# Substitutions in a minibinder against a HAD family hydrolase

A lysine on one of the target's helices offered a binder two kinds of surface, a charged tip to pair with and a hydrocarbon stem to lean on. The target was a HAD family hydrolase from Bacillota, and the binder was an 86-residue minibinder. Every structure and outcome here was computed rather than measured, so each statement about binding is a prediction from a modelled interface.

Target sequence: MIKAVFFDFDETLQDRTAAFERYMDGFFARFFPGVTGGELEEKKHQMRQSGNGGYVDRVKWYKGLIALWHWTDAPAAEALAEHYDRTFGDCCVIFPDAVPMLQALRKKGIVTGVITNGPSYLQNHKMDESGLRPYLDLVVVSGDVGVHKPDPALFLYACDKVQLPPADCMYVGDHPVNDIAGALSAGMQAVRMNWGWFKDQDLRADVPVIGKVSDVLQYV

Starting binder: MTEKEKLIRNALTNGRAFLFFVKEGDPEMAKIYYDALVRLAKKMTDDDFKEVIDKDPSLKELMEFLQNPKNHTDKKFKKIYERAKQ

In silico complex, binder last:
């Protein structure tokens, strides 16, 4: 019997793909204000694809973009990475079924939380801008704890904070290794959110797959 | 944009990123883009590989390597990384 459900934030409660598009609008308005049309769309494509769904070192990613674009008067890659870390949270796009789903879990007496990888400021800024904190009993950011998914220690930390055995806890996420393999290694149940960068990749027959986050209600 | 056009654009972007990080001596970053290229290669036809090479000849050796599905392994990544580093 499931007594707690923990969620990844990005591509599970937040449409990070949509949030990233909003981030790029601001990025190009600031750094390439005269670029429009097909040139803009090509740069956005390059930025989108080289970003690997957000799973790249930020500074190195910008070094690659600077080289790719032959951007001779670019800010330092470190400054671009800082700009990302300070501004991406402003671009938050929450899936429309997230709040109703969290409210439905609460009505069932199920504890709700988030377990998310990332730097403390960036992920907490996202959580602050999301408006989701009142609907969550716990938010665990890997940068606040000092370990990250898929290390089972992070999942076990969250389960301990709500005083539940991992077997009574479920994790919902989109990353086949960080979320699914990680949660299973900690002894939690897992549900795969089939969205975003990893859509249709590495699906497991022994793990339920959902296309929208509210479908988790079918498994509790 | 057609599925073919998406495959070509994605392969160009990831291929260029791969070569950049090989030249930087960063195998961890290069591996990220190589893995993305392997996923794309599984969907690409021989004509798709030819089109990528036609659009960016610097990617020729990489595309020809990826055309062989036997090269889609971690062991083979190290081989193409060292070859491209020269």
């Amino acid at each position: 019997m499931i007594k707690a459900v923990f969620f990844d934030f990005d591509e599970t409660l937040q449409d990070r793909t949509a949030a990233f598009e909003r981030y790029m609008d601001g990025f190009f308005a600031r750094f390439f204000p005269g670029v429009t049309g097909g040139e803009l769309e090509e740069k956005k494509h390059q930025m989108r694809q080289s970003g690997n769904g957000g799973y790249v070192d930020r500074v190195k990613w910008y070094k690659g973009l600077i080289a790719l674009w032959h951007w001779t008067d670019a800010p330092a890659a470190e400054a671009l990475a800082e700009h990302y870390d300070r501004t991406f949270g402003d671009c938050c796009v929450i899936f429309p079924d997230a709040v109703p789903m969290l409210q439905a879990l609460r009505k069932k007496g199920i504890v709700t939380g988030v377990i998310t990888n990332g730097p403390s400021y960036l992920q907490n800024h996202k959580m602050d801008e999301s408006g989701l904190r009142p609907y969550l009993d716990l938010v665990v950011v890997s940068g606040d704890v000092g370990v990250h998914k898929p290390d089972p220690a992070l999942f076990l930390y969250a389960c301990d904070k709500v005083q539940l055995p991992p077997a009574d806890c479920m994790y919902v996420g989109d990353h086949p290794v960080n979320d699914i393999a990680g949660a299973l290694s900690a002894g939690m149940q897992a549900v795969r959110m089939n969205w975003g960068w990893f859509k249709d990749q590495d699906l497991r027959a022994d793990v339920p797959v959902i296309g929208k986050v509210s479908d988790v209600l079918q498994y509790v | 944009m057609t599925e073919k056009e998406k495959l070509i654009r994605n392969a160009l972007t990831n291929g260029r990123a791969f070569l950049f990080f090989v030249k930087e001596g960063d195998p961890e970053m290069a591996k990220i883009y190589y893995d993305a290229l392997v996923r794309l290669a599984k969907k690409m036809t021989d004509d798709d590989f030819k089109e990528v090479i036609d659009k960016d000849p610097s990617l020729k050796e990489l595309m020809e390597f990826l055309q062989n599905p036997k090269n889609h392994t971690d062991k083979k990544f190290k081989k193409i990384y060292e070859r491209a580093k020269q």

The binder faced the site, including that lysine, Lys60, with its first two helices and the loop between them. Each round made one substitution in the best binder so far, called the reference.

## Round 1: Thr13 to Lys

Thr13, on the binder's first helix, rested against the target's Gln46 and Gln49. The Lys variant, set against the starting design, was a weaker predicted binder.

It could not be placed on the target with confidence, so its contacts were unknown. A long, charged side chain may have fitted poorly where a compact one had sat. The starting design remained the reference.

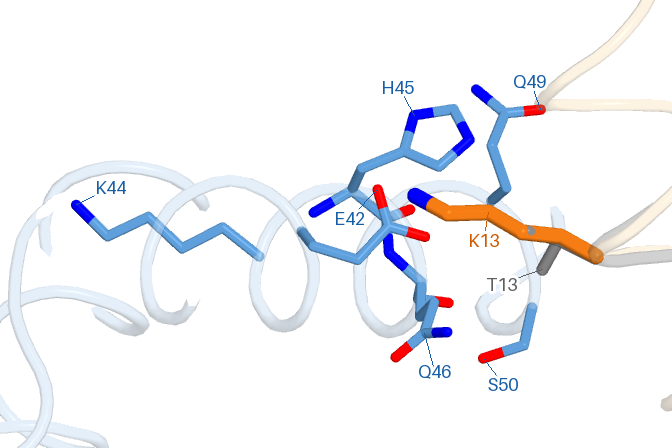
Thr13 to Lys is laid onto the reference pose near the target's Gln46 and Gln49, with the old side chain gray, the new one orange and target residues blue. Throughout, dashed lines are the polar contacts of just the one model drawn; the text counts only contacts that most of the models share.

## Round 2: Met29 to Tyr

Met29, on the binder's second helix, lay against the target's Lys60. When Tyr was introduced, predicted binding declined sharply.

No reliable pose emerged. Methionine can bend around a neighbouring side chain, and a rigid, wider ring plausibly could not. Met29 was kept.

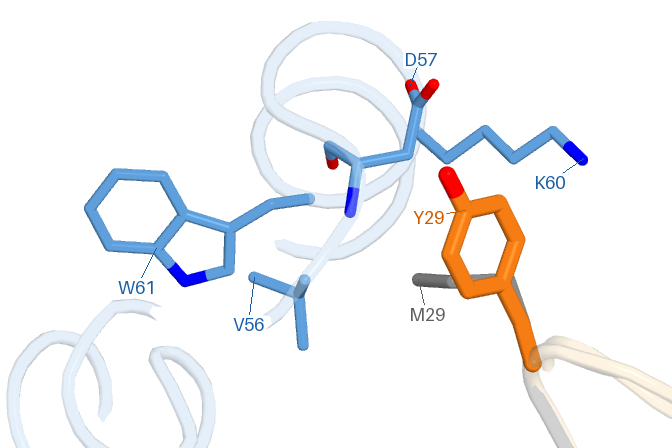
Met29 to Tyr is overlaid on the reference pose beside the target's Val56, Asp57, Lys60 and Trp61.

## Round 3: Thr13 to Ser

This substitution kept the hydroxyl of the binder's Thr13, next to the target's Gln46 and Gln49, and removed its methyl group. The computed binding call was a large loss.

The variant's placement was uncertain. The methyl may have supplied close packing against the glutamines that a hydroxyl alone could not, and Thr13 stayed.

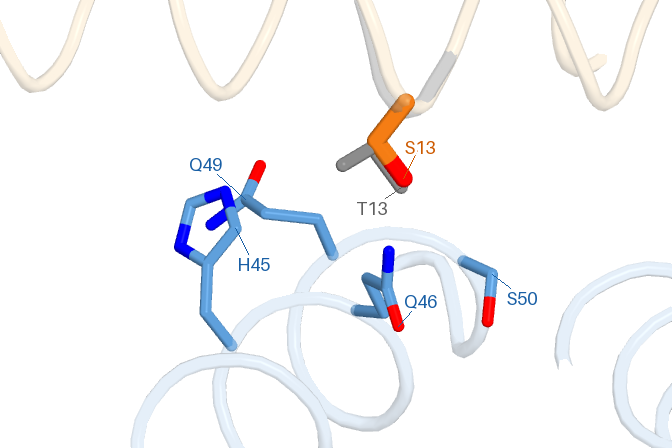
Thr13 to Ser is laid onto the reference pose among the target's His45, Gln46, Gln49 and Ser50.

## Round 4: Ile32 to Trp

Ile32, on the binder's second helix, touched the target loop residues Asn52 and Val56. Trp was worth a look here because it severely impaired predicted binding.

The complex had no dependable arrangement. The bulky indole probably needed more room than the target loop allowed. The reference kept Ile32.

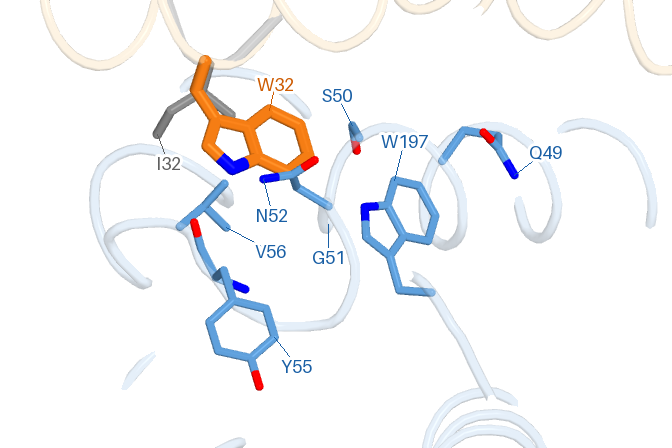
Ile32 to Trp is superimposed on the reference pose near the target's Asn52, Tyr55, Val56 and Trp197.

## Round 5: Ala36 to Asn

Ala36, a turn further along the binder's second helix, had no steady contact with the target. Scoring of the Asn variant placed its predicted binding above that of the reference.

Asn36 formed a hydrogen bond with the target's Asn52. Its amide apparently reached a polar partner that alanine could not engage. This variant became the reference.

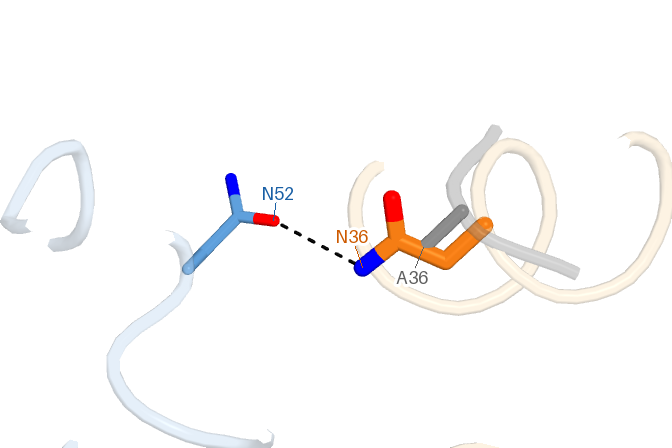
Ala36 to Asn is shown beside the target's Asn52.

## Round 6: Asp26 to Thr

Asp26, in the binder's loop, lay against the target's Lys60 and formed a salt bridge with it. Set against the reference, the Thr variant was predicted to be a far weaker binder.

Its pose was unresolved. Threonine is neutral, so loss of the charge pair was a likely cause, although a change in loop shape was also possible. Asp26 was retained.

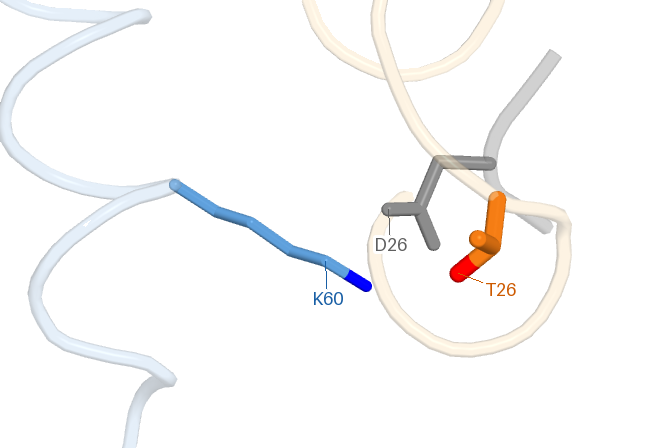
Asp26 to Thr is laid onto the reference pose next to the target's Lys60.

## Round 7: Tyr33 to Met

Tyr33, on the binder's second helix, pressed against the target's Ser50 and hydrogen-bonded to its backbone. When Met was introduced, modelled binding declined.

Met33 touched the target's Gln49 and Ser50 without that bond, and the binder shifted. Its Asn10 gained a hydrogen bond to the target's His45, while its Thr13 traded a hydrogen bond with His45 for packing. Binder Asn14 met target Gln49, but binder Arg9 lost its backbone hydrogen bond with His45, and binder Phe20 left target Lys63. The tyrosine hydroxyl may therefore have helped position the whole interface. Tyr33 stayed.

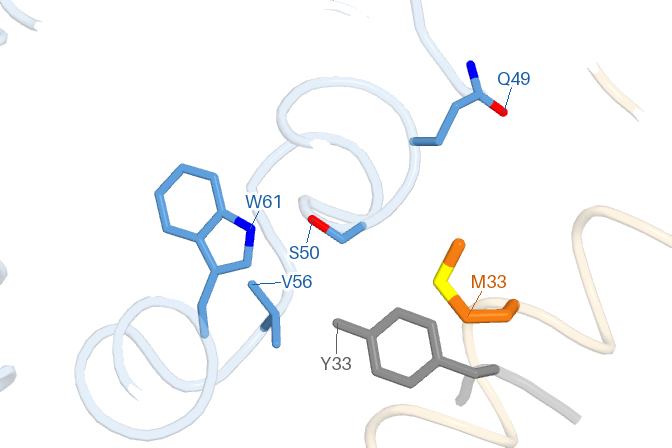
Tyr33 to Met is shown with the target's Gln49, Ser50, Val56 and Trp61.

## Round 8: Asn10 to Ser

Asn10, on the binder's first helix, leaned on the target's Gln49. The predicted binding call for Ser was a gain.

Ser10 kept that packing and hydrogen-bonded to the target's His45 and Gln49, with a backbone hydrogen bond to His45 as well. Elsewhere, binder Arg39 gained a hydrogen bond to target Gln201, and binder Thr13 lost its bond to His45. The shorter side chain may have fitted this polar patch more neatly in this reference, though the distant changes could also have contributed. Ser10 was carried forward alongside Asn36.

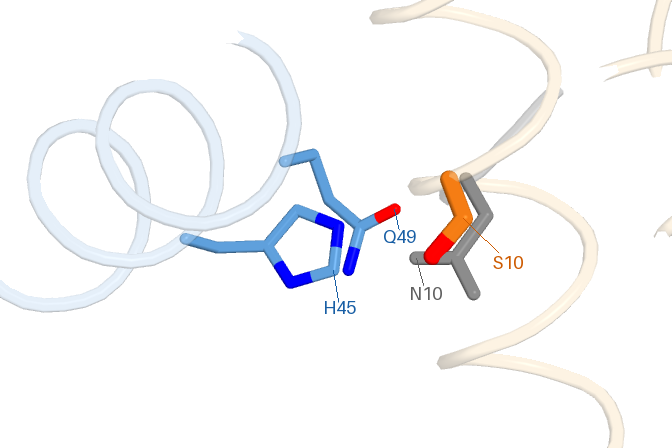
Asn10 to Ser is shown beside the target's His45 and Gln49.

## Round 9: Ile32 to Phe

The binder's Ile32, which sat against the target's Asn52 and Val56, was replaced with Phe. The substitution deserved attention because it greatly weakened predicted binding.

No trustworthy pose was found. Phe and Trp are both hydrophobic, so their shared result suggested a problem of shape, with this spot suiting a compact branched side chain better than a ring. Ile32 remained.

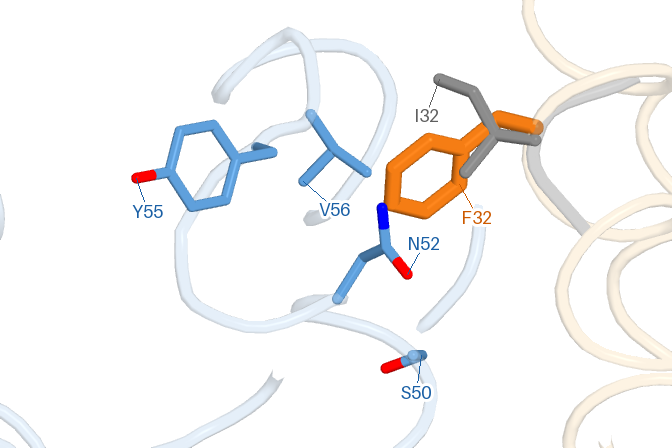
Ile32 to Phe is overlaid on the reference pose near the target's Ser50, Asn52, Tyr55 and Val56.

## Round 10: Thr13 to Ile

Ile preserved the branching of the binder's Thr13, beside the target's Gln46 and Gln49, but put an ethyl group in place of the hydroxyl. Scoring put its predicted binding far below that of the reference.

Ile13 touched both glutamines and the target's His45. However, binder Ser10 lost its backbone hydrogen bond with His45, binder Asn14 lost a hydrogen bond to Gln49, and binder Arg16 came away from target Leu68. The extra bulk seemed to gain local packing at its neighbours' expense. Thr13 was kept.

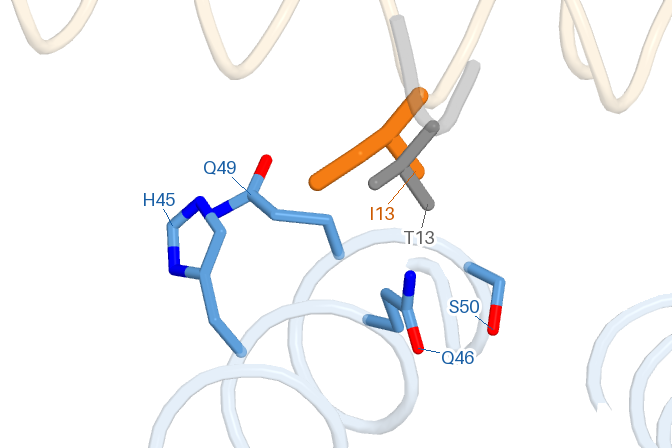
Thr13 to Ile is shown among the target's His45, Gln46, Gln49 and Ser50.

## Round 11: Tyr33 to Arg

Arg replaced the binder's Tyr33, which lay on the target's Ser50 and bonded to its backbone. Compared with the reference, this variant was a much weaker predicted binder.

Its contacts could not be assigned reliably. Arginine can donate hydrogen bonds, but like methionine it is flexible, and it probably could not mimic a hydroxyl held on a rigid ring. The reference was unchanged.

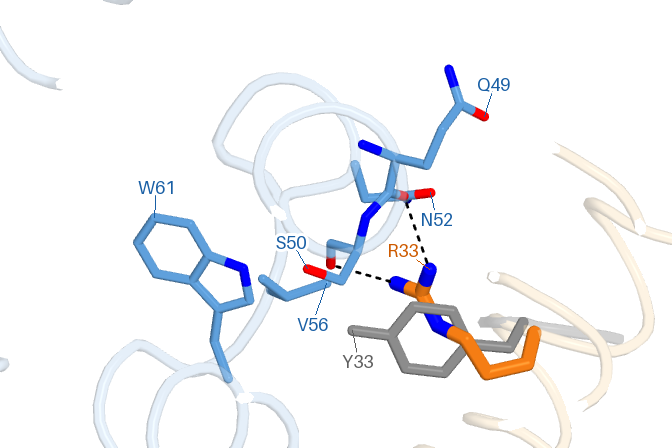
Tyr33 to Arg is shown with the target's Gln49, Ser50, Asn52, Val56 and Trp61.

## Round 12: Asp26 to His

The binder's Asp26, the salt-bridge partner of the target's Lys60, was changed to His. With this substitution in the reference, expected binding fell steeply.

The model gave no convincing placement. Histidine is mostly uncharged near neutral pH and presumably could not stand in for a carboxylate beside the lysine. Asp26 stayed.

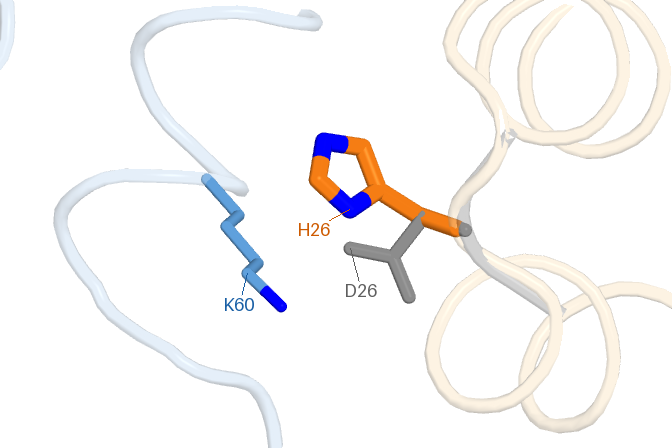
Asp26 to His is superimposed on the reference pose beside the target's Lys60.

## Round 13: Phe21 to Arg

Phe21, on the binder's first helix, also rested on the target's Lys60. The computed binding call for Arg was a heavy loss.

The pose was again uncertain. The substitution removed a nonpolar face suited to the lysine's stem and brought a like charge near its tip, and either could have hurt. Phe21 was retained.

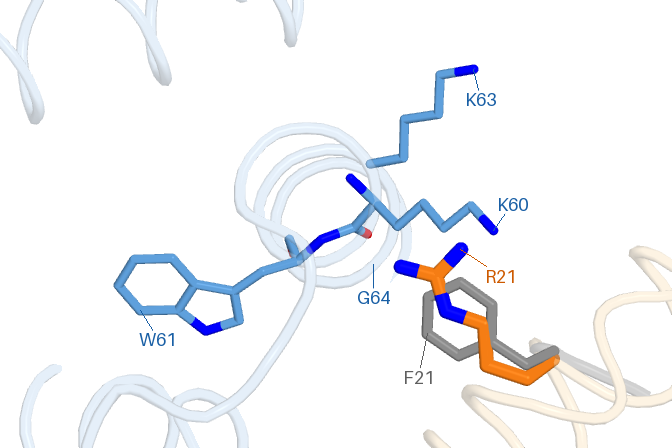
Phe21 to Arg is laid onto the reference pose near the target's Lys60, Trp61, Lys63 and Gly64.

## Round 14: Asp26 to Gln

Gln put a longer side chain, ending in an amide, where the binder's Asp26 had paired with the target's Lys60. It was instructive because it strongly impaired modelled binding.

No secure pose was obtained. Thr, His and Gln differ in shape but all lack a negative charge, making the missing salt bridge the simplest shared explanation. The reference kept Asp26.

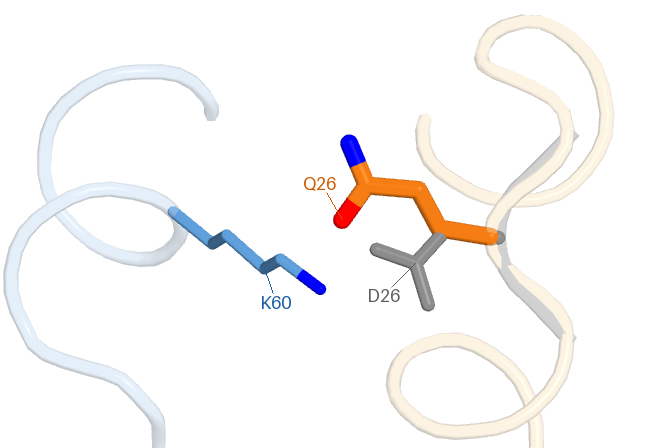
Asp26 to Gln is overlaid on the reference pose next to the target's Lys60.

## Round 15: Thr13 to Ser

Ser again replaced the binder's Thr13 against the target's Gln46 and Gln49, now in a binder carrying Ser10 and Asn36. Scoring left its predicted binding far below that of the reference.

As in round 3, its placement was unreliable. The intervening substitutions had apparently not made the methyl group dispensable, and Thr13 remained.

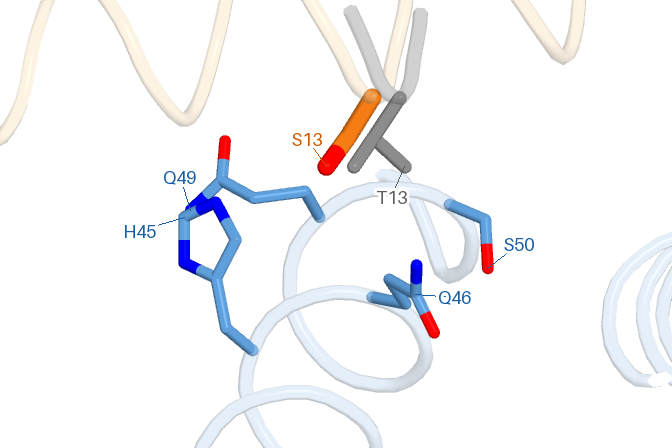
Thr13 to Ser is laid onto the reference pose with the target's His45, Gln46, Gln49 and Ser50.

## Round 16: Ala17 to Met

Ala17, on the binder's first helix, made no consistent contact with the target. The Met variant, set against the reference, was a far stronger predicted binder.

Met17 reached the target's Ser50 and Gly64, and binder Phe21 also settled against Gly64. Glycine has no side chain, so it can leave a hollow on a helix surface, which the flexible methionine plausibly filled. The gain came despite the loss of hydrogen bonds from binder Asn14 to target Gln49 and from binder Arg39 to target Gln201. Met17 joined the reference.

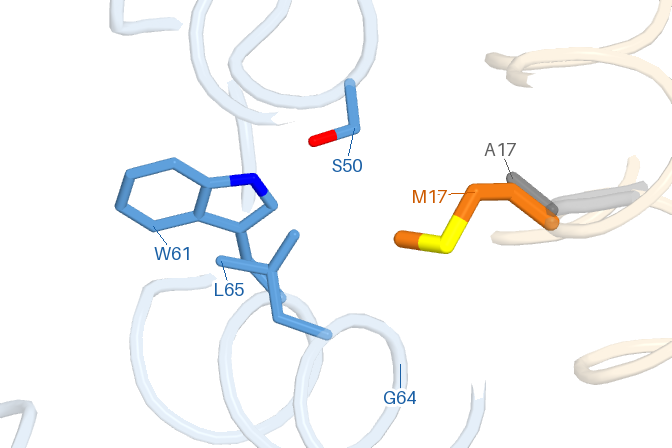
Ala17 to Met is shown with the target's Ser50, Trp61, Gly64 and Leu65.

## Round 17: Ser10 to Asn

The binder's Ser10, hydrogen-bonded to the target's His45 and Gln49, was returned to Asn. When this was introduced into the reference, predicted binding held about steady.

Asn10 bonded to His45 and touched Gln49 but lacked serine's other hydrogen bonds, and binder Arg9 lost its packing against target Glu42. Serine's advantage in round 8 thus seemed to depend on context, perhaps mattering less once Met17 was present. The reference kept Ser10.

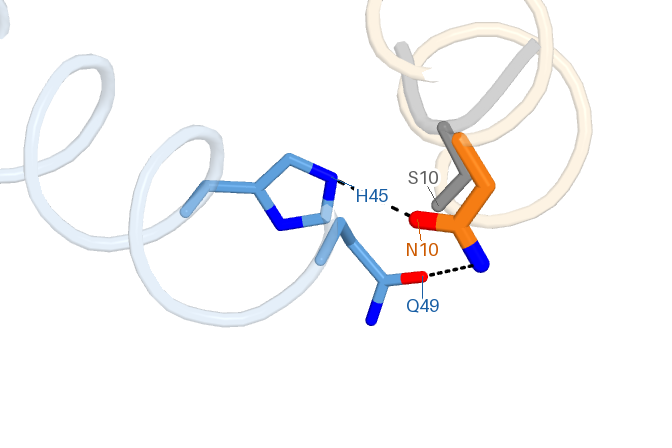
Ser10 to Asn is shown beside the target's His45 and Gln49.

## Round 18: Asn36 to Phe

The binder's Asn36 had been hydrogen-bonded to the target's Asn52. The computed binding call for Phe was essentially no change.

Phe36 lay against the target's Trp197 instead. Binder Asn14 gained a hydrogen bond to the backbone of target Gln49, while binder Ser10 and Thr13 lost packing against that glutamine and binder Arg9 lost packing against target Glu42. The new contacts may have roughly offset the lost ones. Asn36 stayed.

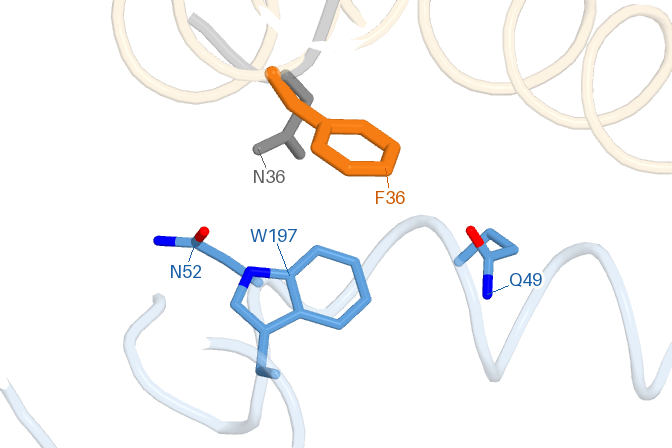
Asn36 to Phe is shown with the target's Gln49, Asn52 and Trp197.

## What this target wants from a binder

The best design overall was the reference from round 16, which combined Asn10 to Ser, Ala17 to Met and Ala36 to Asn. Its predicted binding was far better than that of the start, and its interface was modelled with confidence.

Final binder: MTEKEKLIRSALTNGRMFLFFVKEGDPEMAKIYYDNLVRLAKKMTDDDFKEVIDKDPSLKELMEFLQNPKNHTDKKFKKIYERAKQ

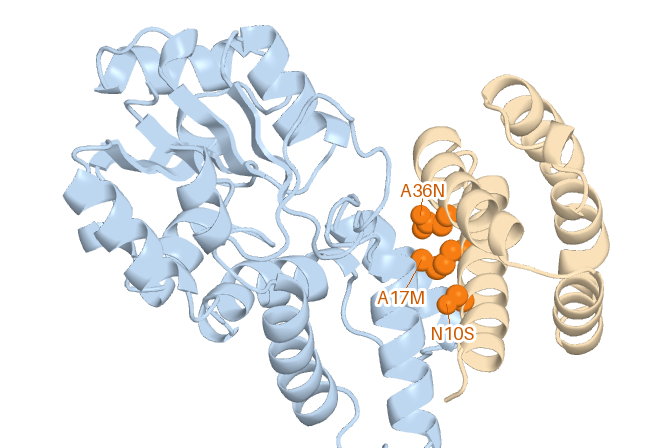
The final complex is shown with the target pale blue, the binder pale orange and the side chains that differ from the start as orange spheres.

Around the target's Lys60, the predictions favored a negative charge from binder Asp26, flanked by nonpolar Phe21 and flexible Met29. The largest gain came from a long, nonpolar Met at binder position 17, spanning the target's Ser50 and Gly64. They also favored a close fit from binder Thr13 at target Gln46 and Gln49, a compact Ile32 at target Asn52, and a Tyr33 that bonded to the backbone of target Ser50.

Binder positions 10 and 36 looked more tolerant. With Met17 present, Ser and Asn served about equally at 10, as did Asn and Phe at 36. The binder's Arg9 paired with target Glu42, and its Arg16 and Phe20 covered the target helix from Lys63 to Leu68, but these were never varied, so their importance was untested.

The predictions disfavored removing the charge at binder position 26, placing Arg at 21, putting aromatic rings at 29 or 32, replacing Tyr33 with a flexible chain, and going either smaller or larger than Thr at 13. They favored keeping those fitted contacts and extending the alanines that had no steady hold on the target.